# A nanobody against RraB: a notebook of mutations

One arginine stands out on this face of the target, a positive charge in a neighborhood crowded with aspartates. A binder settling here has to live with both: acids that invite positive or hydrogen-bonding side chains, and a lone arginine that offers a broad surface to aromatic ones.

The target is RraB, a bacterial protein that inhibits the RNA-cutting enzyme ribonuclease E. The binder is a nanobody of 120 residues, numbered sequentially along the chain rather than by an antibody scheme.

Target sequence: MQDTWPSDADGDVFRRLASDDFDFSMSHSIDFNVDFDSWPPSPDLVTVLKNQYPKLRVFEPRDGYRGYIQFVVDAKLTYELVMFVQSEVSALVRSYGGICESWGVMNK

Starting binder sequence: QVQLQESGGGLVQAGGSLRLSCAASGSTSTIDFMGWYRQAPGKEREQVAGIFRSGRTYYADSVKGRFTISRDNDTVYLQMNSLKPEDTAVYYCAARDKYSGVNREEYPYWGQGTQVTVSS

Structure prediction before any mutation:
């Protein structure tokens, strides 16, 4: 059985990607999403995030969907990377009402 | 493959209460958000409430203080108190996967909807 990744939500995503023949050996543009309990986020927070993650976009609320911040990390996709980024960013944004718990890889 | 089944809708007098349930089944371990939307005749669909995997909650201003969302494993509940005629709508459960790709604005999983009618 697959024991490469832990039995958690992120590990399940990795198992799904593996079953879809995702190429873990090359670098990808990995987007991470920050959700907020209210909109807009503090401008100070946006500045701090952009300094650490220069490839950052702010998506305004639209068509009934909530706004969010998305930033990109160019790297090989690993479980350790996504857990680290989600944890560090969630800690940074928590006091601003934010959370980072979702991510994806751009389809090209 | 996630299926969402709503229940608990119905007819209630103004001031009354209803509790909606949304049971998720299938490959649910990667769901990072579940919530409720509603659409009244002639109006745009609006987000009502949501709950993240972390336990954080969101409420639209129009329902704050009257509605409470909660989660028990793969089932999400919406307790609706002090109901008003303007709460009359079809209520839809929606769920989001933590693996979202480029466009996060789409919810890949929706229920079929449950009617809530509040009579004056």

All structures and effects described here are computed from modelled interfaces; none has been measured at the bench.

The arginine is the target's Arg66. In the starting model, the binder's Phe33, Gln47, Phe52 and Tyr58 lie against it. The binder's third loop (CDR3) reaches the rest of the site, where Lys98 pairs with the target's Asp10 and Tyr99 rests among Val13, Leu17 and Trp103. Each trial changes the running best, which at first is the starting design.

## Trial 1: p.Ser100Gly

Ser100 lies in the middle of CDR3. The mutation p.Ser100Gly is predicted to weaken binding severely, so the starting design remains the running best. Before the change, the serine side chain hydrogen-bonds to the target's Asn33, while its backbone pairs with the backbone of Trp103. With glycine, the model no longer gives a trustworthy placement, so the new contacts cannot be read. A plausible reason is the loss of the hydroxyl, since glycine has no side chain with which to reach Asn33.

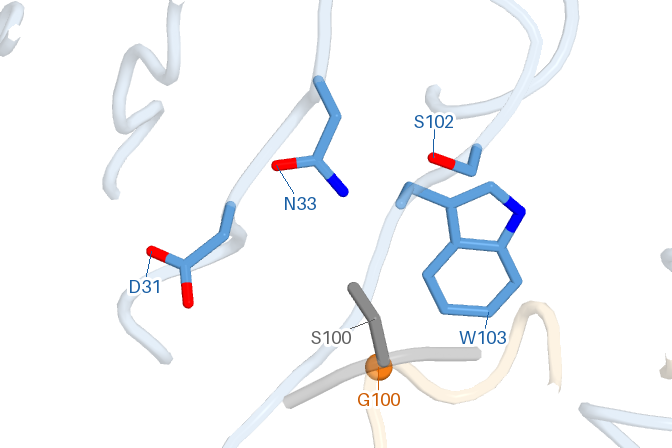
Close-up of p.Ser100Gly, with the old side chain in gray, the new one in orange and the target's Asp31, Asn33, Ser102 and Trp103 in blue. Dashes in these pictures mark polar contacts in a single prediction; only those that persist from model to model count as bonds in the text.

## Trial 2: p.Asp32Tyr with p.Tyr107Gly

One mutation falls in CDR1, the other near the end of CDR3. Together they are predicted to strengthen binding, and the pair becomes the running best. Asp32 only grazes the target's Glu101 and Ser102; Tyr32 rests against both and hydrogen-bonds to Asp35. At the other site, Tyr107 gives up its packing against the target's Tyr65, and Gly107 makes no lasting contact. Elsewhere, the binder's Phe52 gains contact with Ile99, while Arg96 loses its salt bridge to Asp35. Removing a negative charge from beside Glu101 may help, but the two mutations are not separated here.

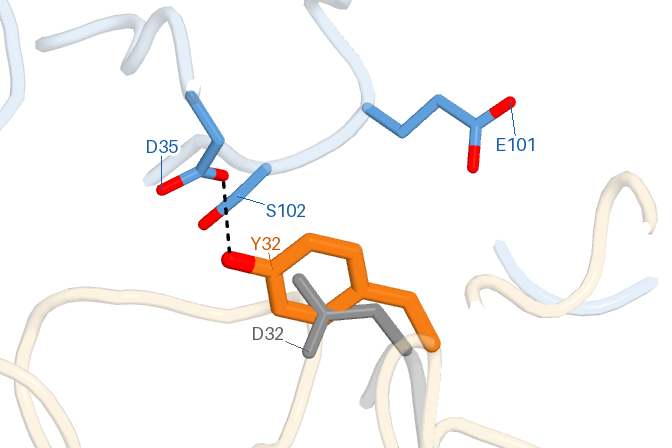
Close-up of p.Asp32Tyr, with the target's Asp35, Glu101 and Ser102.

## Trial 3: p.Val102Phe

This mutation enlarges a hydrophobic side chain in CDR3. It is predicted to leave binding about the same, and the running best stands. Val102 has no durable contact with the target in the current model, and Phe102 merely brushes Met106 and Asn107. The likely reason is simple: the added aromatic surface finds little to rest against.

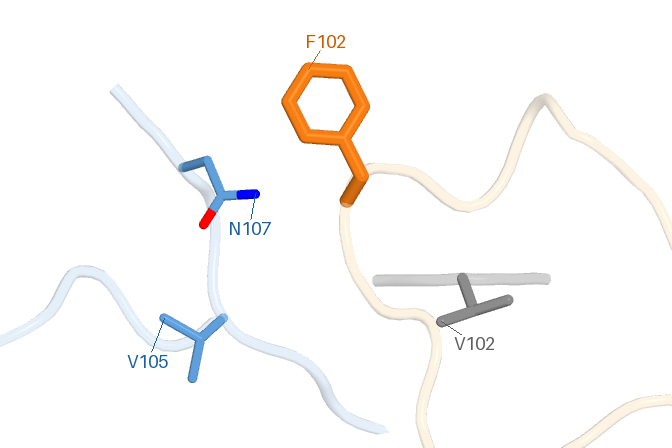
Close-up of p.Val102Phe, with the old binder laid onto the new pose and the target's Val105 and Asn107 shown.

## Trial 4: p.Tyr32Arg with p.Arg53Tyr

Here CDR1 gains a positive charge and CDR2 loses one. The double mutant is predicted to weaken binding greatly, and the running best is kept. Tyr32 had a hydrogen bond to the target's Asp35 and packing against Glu101 and Ser102; Arg32 touches only Ala9, and lightly. Arg53 had little contact with Glu101, and Tyr53 has none that lasts. The damage extends to neighbors, as Phe52 leaves Ile99 and Tyr58 leaves Asp37. Arginine might be expected to suit so acidic a surface, but in this model its charge finds no acidic partner, which may be part of the cost.

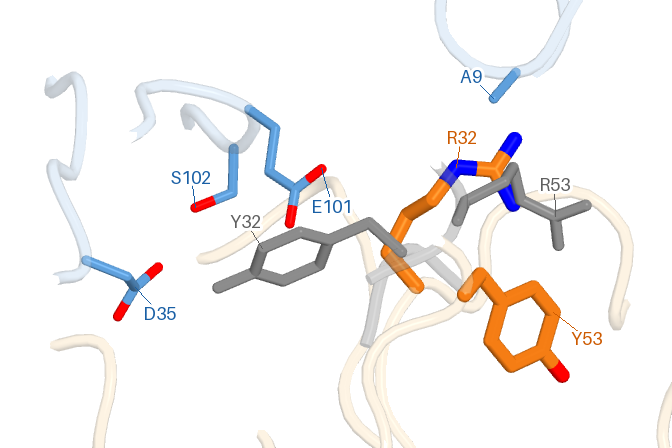
Close-up of p.Tyr32Arg and p.Arg53Tyr, with the target's Ala9, Asp35, Glu101 and Ser102.

## Trial 5: p.Phe52Asn with p.Ser100Asn

Both mutations introduce asparagine, one in CDR2 and one in CDR3. The combination is predicted to make no real difference to binding, so neither mutation is carried forward. Phe52 packs against the target's Asp35 and Ile99; Asn52 instead contacts Glu101, with a hydrogen bond. In the running best, Ser100 bonds to Asp31 and Asn33 and to the backbone of Trp103 and Gly104. Asn100 keeps the bond to Asn33 and the backbone pairing with Trp103, but loses the others. The new polar contact at Glu101 may offset some of these losses.

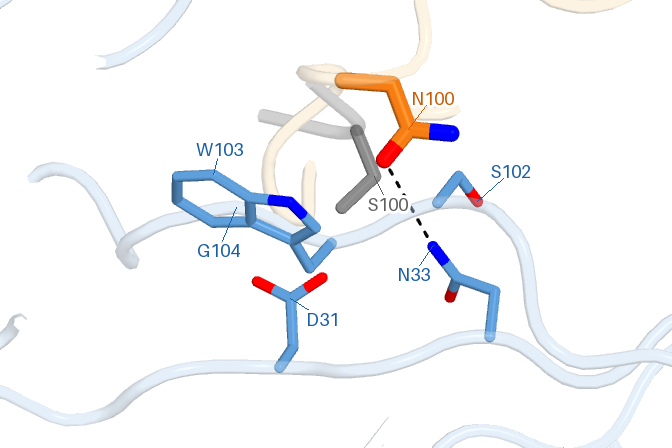
Close-up of p.Ser100Asn, with the target's Asp31, Asn33, Ser102, Trp103 and Gly104.

## Trial 6: p.Thr30Tyr

Thr30 sits in CDR1, facing a helix of the target. Replacing it with tyrosine is predicted to weaken binding drastically, and the running best does not change. The threonine nestles against the target's Asp12 and Val13 and hydrogen-bonds to Arg16. No reliable arrangement emerges for Tyr30, so its contacts remain unknown. Size is a reasonable suspect, because tyrosine is much bulkier than the threonine that fits here.

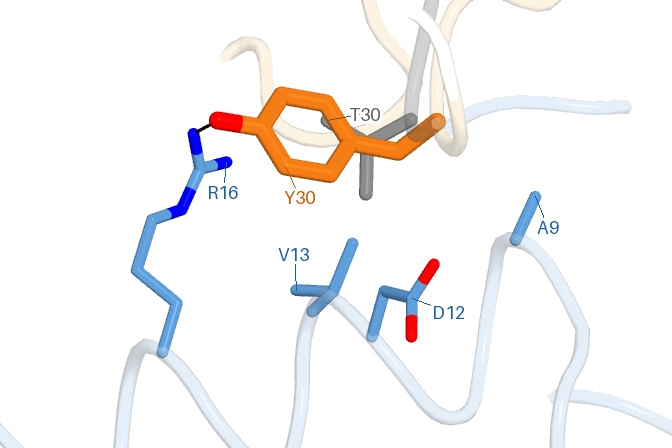
Close-up of p.Thr30Tyr, with the target's Ala9, Asp12, Val13 and Arg16.

## Trial 7: p.Ser100Val

The CDR3 serine now becomes valine, with no other mutation. Binding is predicted to weaken, though less than with glycine, and Ser100 stays in the running best. Val100 retains the backbone pairing with the target's Trp103. The side-chain hydrogen bonds to Asp31, Asn33 and the backbone of Trp103 and Gly104 all disappear. This fits valine's chemistry: its hydrocarbon side chain cannot hydrogen-bond to this polar patch.

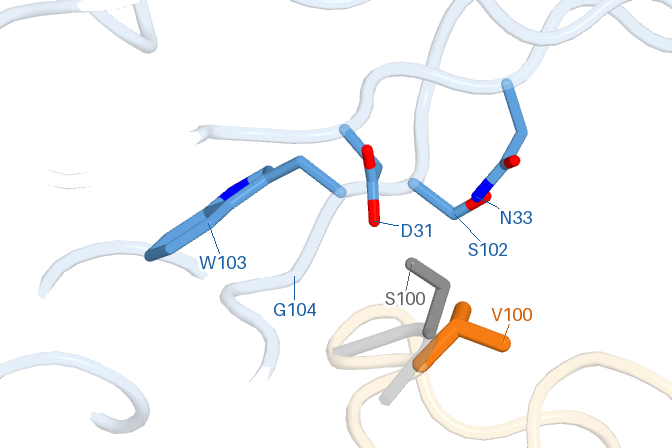
Close-up of p.Ser100Val, with the target's Asp31, Asn33, Ser102, Trp103 and Gly104.

## Trial 8: p.Phe52Ala with p.Arg104Val

These mutations trim a CDR2 aromatic and remove a CDR3 charge. Together they are predicted to weaken binding, and the running best holds. Phe52 covers the target's Asp35 and Ile99, whereas Ala52 has only a passing contact with Glu101. Arg104 forms a salt bridge with Asp35 and packs against Asn33 and Tyr68; Val104 makes only faint contacts. Losing a positive charge beside an aspartate is a likely contributor, though the share due to each mutation is unknown.

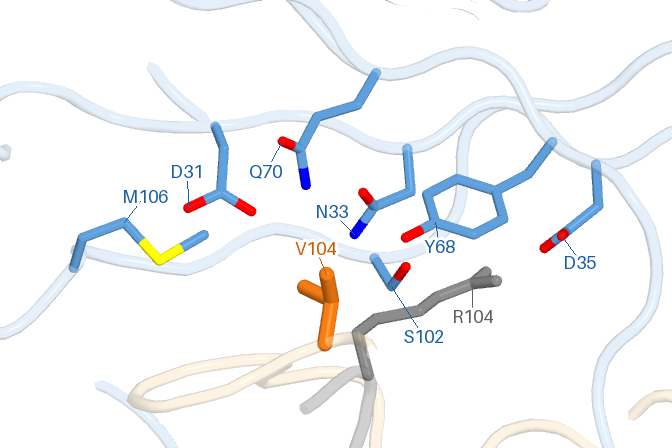
Close-up of p.Arg104Val, with the target's Asp31, Asn33, Asp35, Tyr68, Gln70, Ser102 and Met106.

## Trial 9: p.Tyr99Thr with p.Gly101Asn

Both mutations lie in CDR3. The pair is predicted to weaken binding by a large margin and is not adopted. Tyr99 packs against the target's Val13, Leu17, Trp103 and Gly104, and its side chain bonds to the backbone of Val105. Thr99 stays by Val13 and gains a hydrogen bond to Arg16, but loses the rest. Residue 101 has only light contacts before and after. Threonine is probably too small to cover the surface that tyrosine covers, although p.Gly101Asn may also play a part.

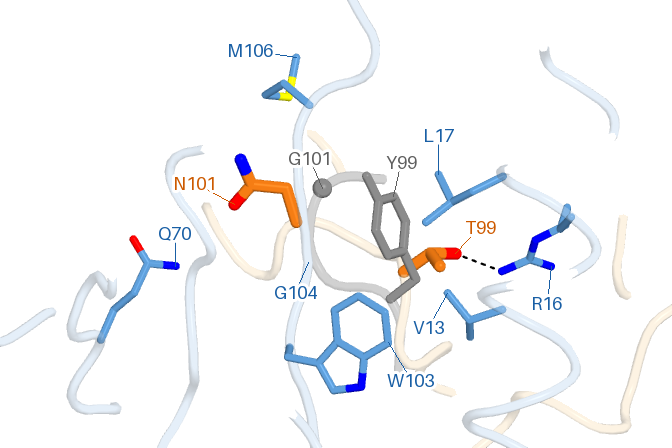
Close-up of p.Tyr99Thr and p.Gly101Asn, with the target's Val13, Arg16, Leu17, Gln70, Trp103, Gly104 and Met106.

## Trial 10: p.Thr30Arg with p.Ser54His

CDR1 position 30 is tested again, this time alongside a CDR2 mutation. The double mutant is predicted to weaken binding very substantially, leaving the running best in place. Thr30 has the contacts already described with the target's Asp12, Val13 and Arg16, and Ser54 hydrogen-bonds to Glu101. The modelled complex is too uncertain to show what Arg30 or His54 does. Arginine, like tyrosine, is far larger than threonine, so crowding at position 30 is again a possible cause.

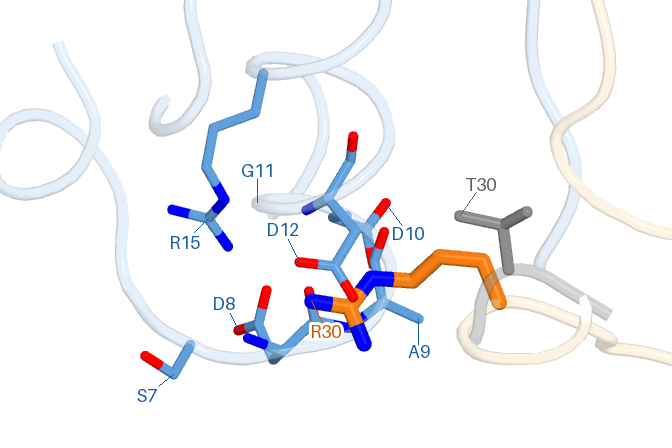
Close-up of p.Thr30Arg, with the variant laid onto the earlier design's pose and the target's Ser7, Asp8, Ala9, Asp10, Gly11, Asp12 and Arg15 shown.

## Trial 11: p.Phe52Glu with p.Arg56Gln

These two CDR2 mutations add a negative charge and remove a positive one. They are predicted to weaken binding severely, and the running best is retained. Phe52 packs against the target's Asp35 and Ile99. Arg56 pairs with Asp37 and reaches the backbone of Gly97 and Gly98, despite the like charge of Arg94 nearby. The variant has no dependable pose from which to read new contacts. Charge offers a plausible reason, since both mutations make the binder less positive beside the target's acids.

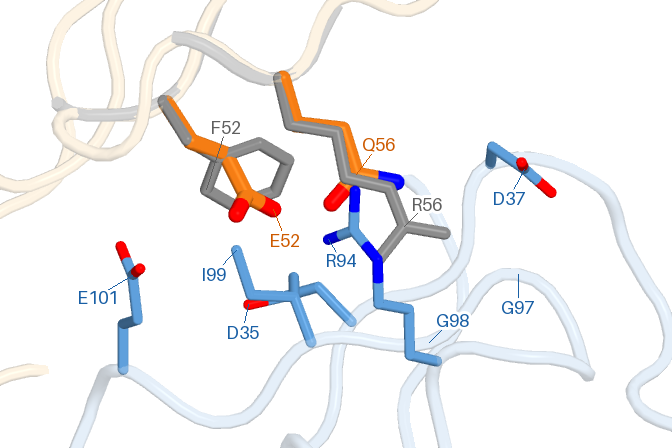
Close-up of p.Arg56Gln and p.Phe52Glu, with the variant laid onto the earlier design's pose and the target's Asp35, Asp37, Arg94, Gly97, Gly98, Ile99 and Glu101 shown.

## Trial 12: p.Tyr32Ile with p.Ser100Pro

One mutation is in CDR1 and the other in CDR3. Together they are predicted to weaken binding heavily, so both original residues stay. Ile32 still rests against the target's Glu101 and Ser102 but lacks tyrosine's hydrogen bond to Asp35. Pro100 loses every hydrogen bond that Ser100 made, including the backbone pairing with Trp103. Thr30 also loses its bond to Arg16. Neither new side chain can hydrogen-bond, which probably matters on so polar a surface, but the two effects cannot be divided.

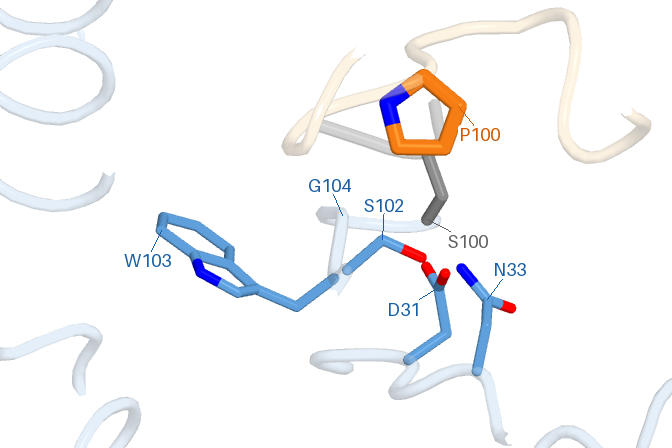
Close-up of p.Ser100Pro, with the target's Asp31, Asn33, Ser102, Trp103 and Gly104.

## Trial 13: p.Ser54Val with p.Lys98Tyr

A CDR2 serine and a CDR3 lysine are replaced here. The result is predicted to weaken binding profoundly, and the running best is unchanged. Ser54 hydrogen-bonds to the target's Glu101. Lys98 does far more: it forms a salt bridge with Asp10, bonds to Gln86 and to the backbone of Glu101, and packs against Ala9 and Val13. Its own backbone also bonds to Ser102 and Trp103. The variant's pose cannot be trusted, so the replacement contacts are unknown. Tyrosine cannot supply lysine's positive charge to Asp10, a likely but unisolated cause.

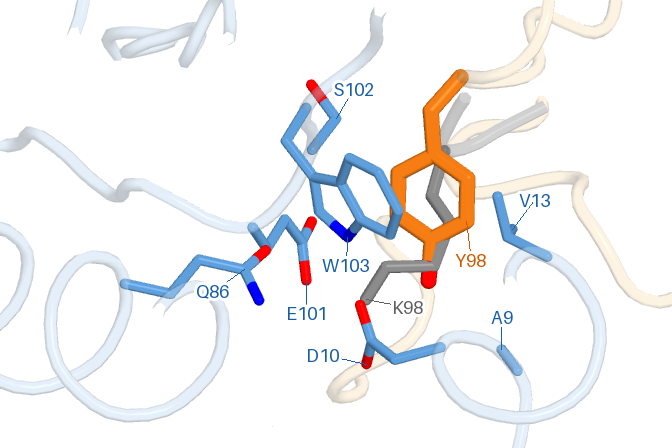
Close-up of p.Lys98Tyr, with the target's Ala9, Asp10, Val13, Gln86, Glu101, Ser102 and Trp103.

## Trial 14: p.Phe52Tyr

This lone mutation adds a hydroxyl to the CDR2 aromatic. It is predicted to strengthen binding, and Tyr52 enters the running best. The ring keeps its packing against the target's Asp35 and Ile99, and new hydrogen bonds form to Asp35 and Arg66. The binder's Tyr37 also comes to rest against Tyr65. Because nothing else is mutated, the gain belongs to this change; the likely reason is that tyrosine adds polarity without giving up aromatic surface.

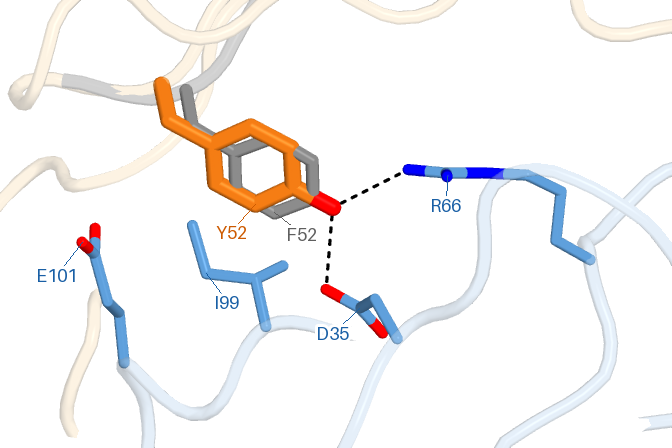
Close-up of p.Phe52Tyr, with the target's Asp35, Arg66, Ile99 and Glu101.

## Trial 15: p.Tyr99Ser with p.Gly107Tyr

The first mutation shortens a central CDR3 side chain, and the second restores the starting tyrosine at position 107. The pair is predicted to weaken binding and is left behind. Ser99 keeps only the target's Val13 from Tyr99's set of contacts. Tyr107 regains packing against Tyr65, while the binder's Pro108 loses its own contact there. As with threonine, serine is probably too small for position 99, though the mutation at 107 clouds the comparison.

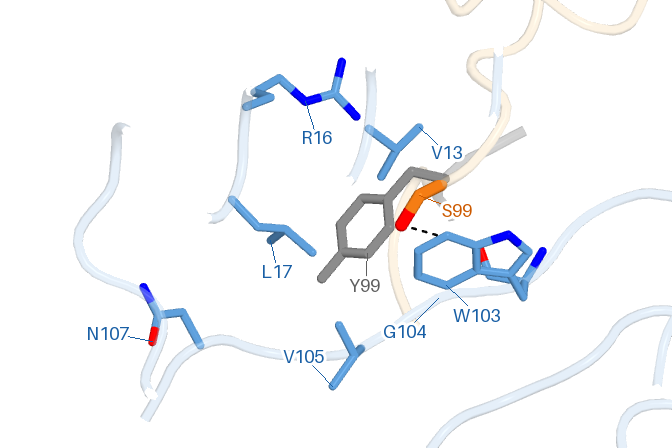
Close-up of p.Tyr99Ser, with the target's Val13, Arg16, Leu17, Trp103, Gly104, Val105 and Asn107.

## Trial 16: p.Tyr32Asn with p.Arg96Lys

CDR1 position 32 changes once more, together with a charge-preserving mutation in CDR3. The pair is predicted to strengthen binding, and both mutations join the running best. Asn32 gives up the packing and the bond to the target's Asp35, but its side chain hydrogen-bonds to the backbone of Glu101. Arg96 barely met Tyr65, and Lys96 has no stable contact. Meanwhile, Arg104 moves its salt bridge from Asp35 to Asp31 and gains a bond to the backbone of Val105. That shift may contribute, but the contacts do not settle which mutation is responsible.

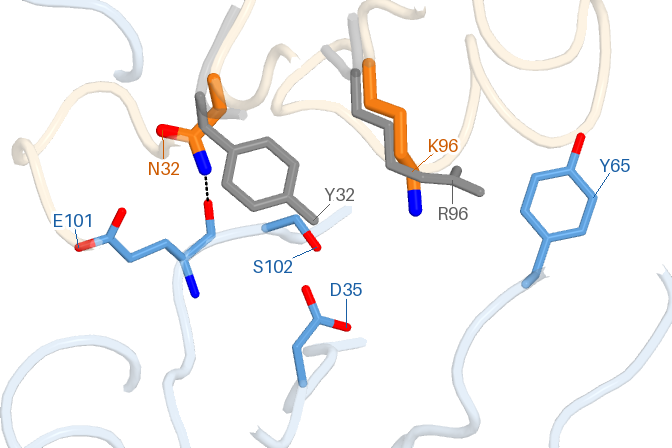
Close-up of p.Tyr32Asn and p.Arg96Lys, with the target's Asp35, Tyr65, Glu101 and Ser102.

## The resulting design

The overall best is the design from trial 16. It differs from the start by p.Asp32Asn, p.Phe52Tyr, p.Arg96Lys and p.Tyr107Gly, and together these are predicted to strengthen binding by a large margin.

Final binder sequence: QVQLQESGGGLVQAGGSLRLSCAASGSTSTINFMGWYRQAPGKEREQVAGIYRSGRTYYADSVKGRFTISRDNDTVYLQMNSLKPEDTAVYYCAAKDKYSGVNREEGPYWGQGTQVTVSS

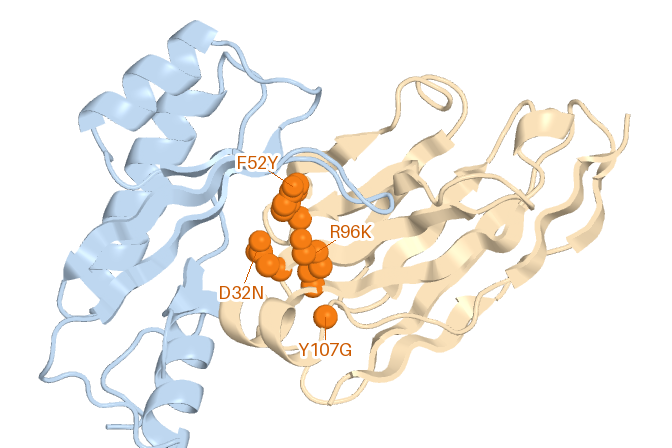
The whole final complex, with the target in pale blue, the binder in pale orange and the side chains that differ from the start as orange spheres.

## What this target wants from a binder

The predictions favor a CDR3 that keeps three neighboring residues. Position 98 appears to want lysine, whose charge meets the target's Asp10, although its only replacement was tested alongside another mutation. Position 99 favors a large aromatic that covers Val13, Leu17 and Trp103; both smaller residues fared worse, each in company. Position 100 favors a small side chain that can hydrogen-bond near Asp31 and Asn33. Glycine and valine, each tested alone, are predicted to cost binding, while asparagine was tolerated in a pair.

In CDR2, position 52 favors tyrosine, which combines aromatic packing with hydrogen bonds to Asp35 and Arg66. This is the clearest gain, because it was tested alone. Positive charge also seems worth keeping at positions 56 and 104, near the target's aspartates, though neither was tested by itself.

In CDR1, position 30 favors the compact threonine over tyrosine or arginine. At position 32, tyrosine and then asparagine appear in improved designs, and both hydrogen-bond to the target; arginine and isoleucine, which do not, appear in much weaker ones. Every one of those tests included a second mutation, so this preference is tentative, as is any benefit from glycine at 107 or lysine at 96.

What the predictions advise against is bulk at position 30, loss of hydrogen bonding at position 100, small side chains at position 99, and added negative charge facing the target's acids.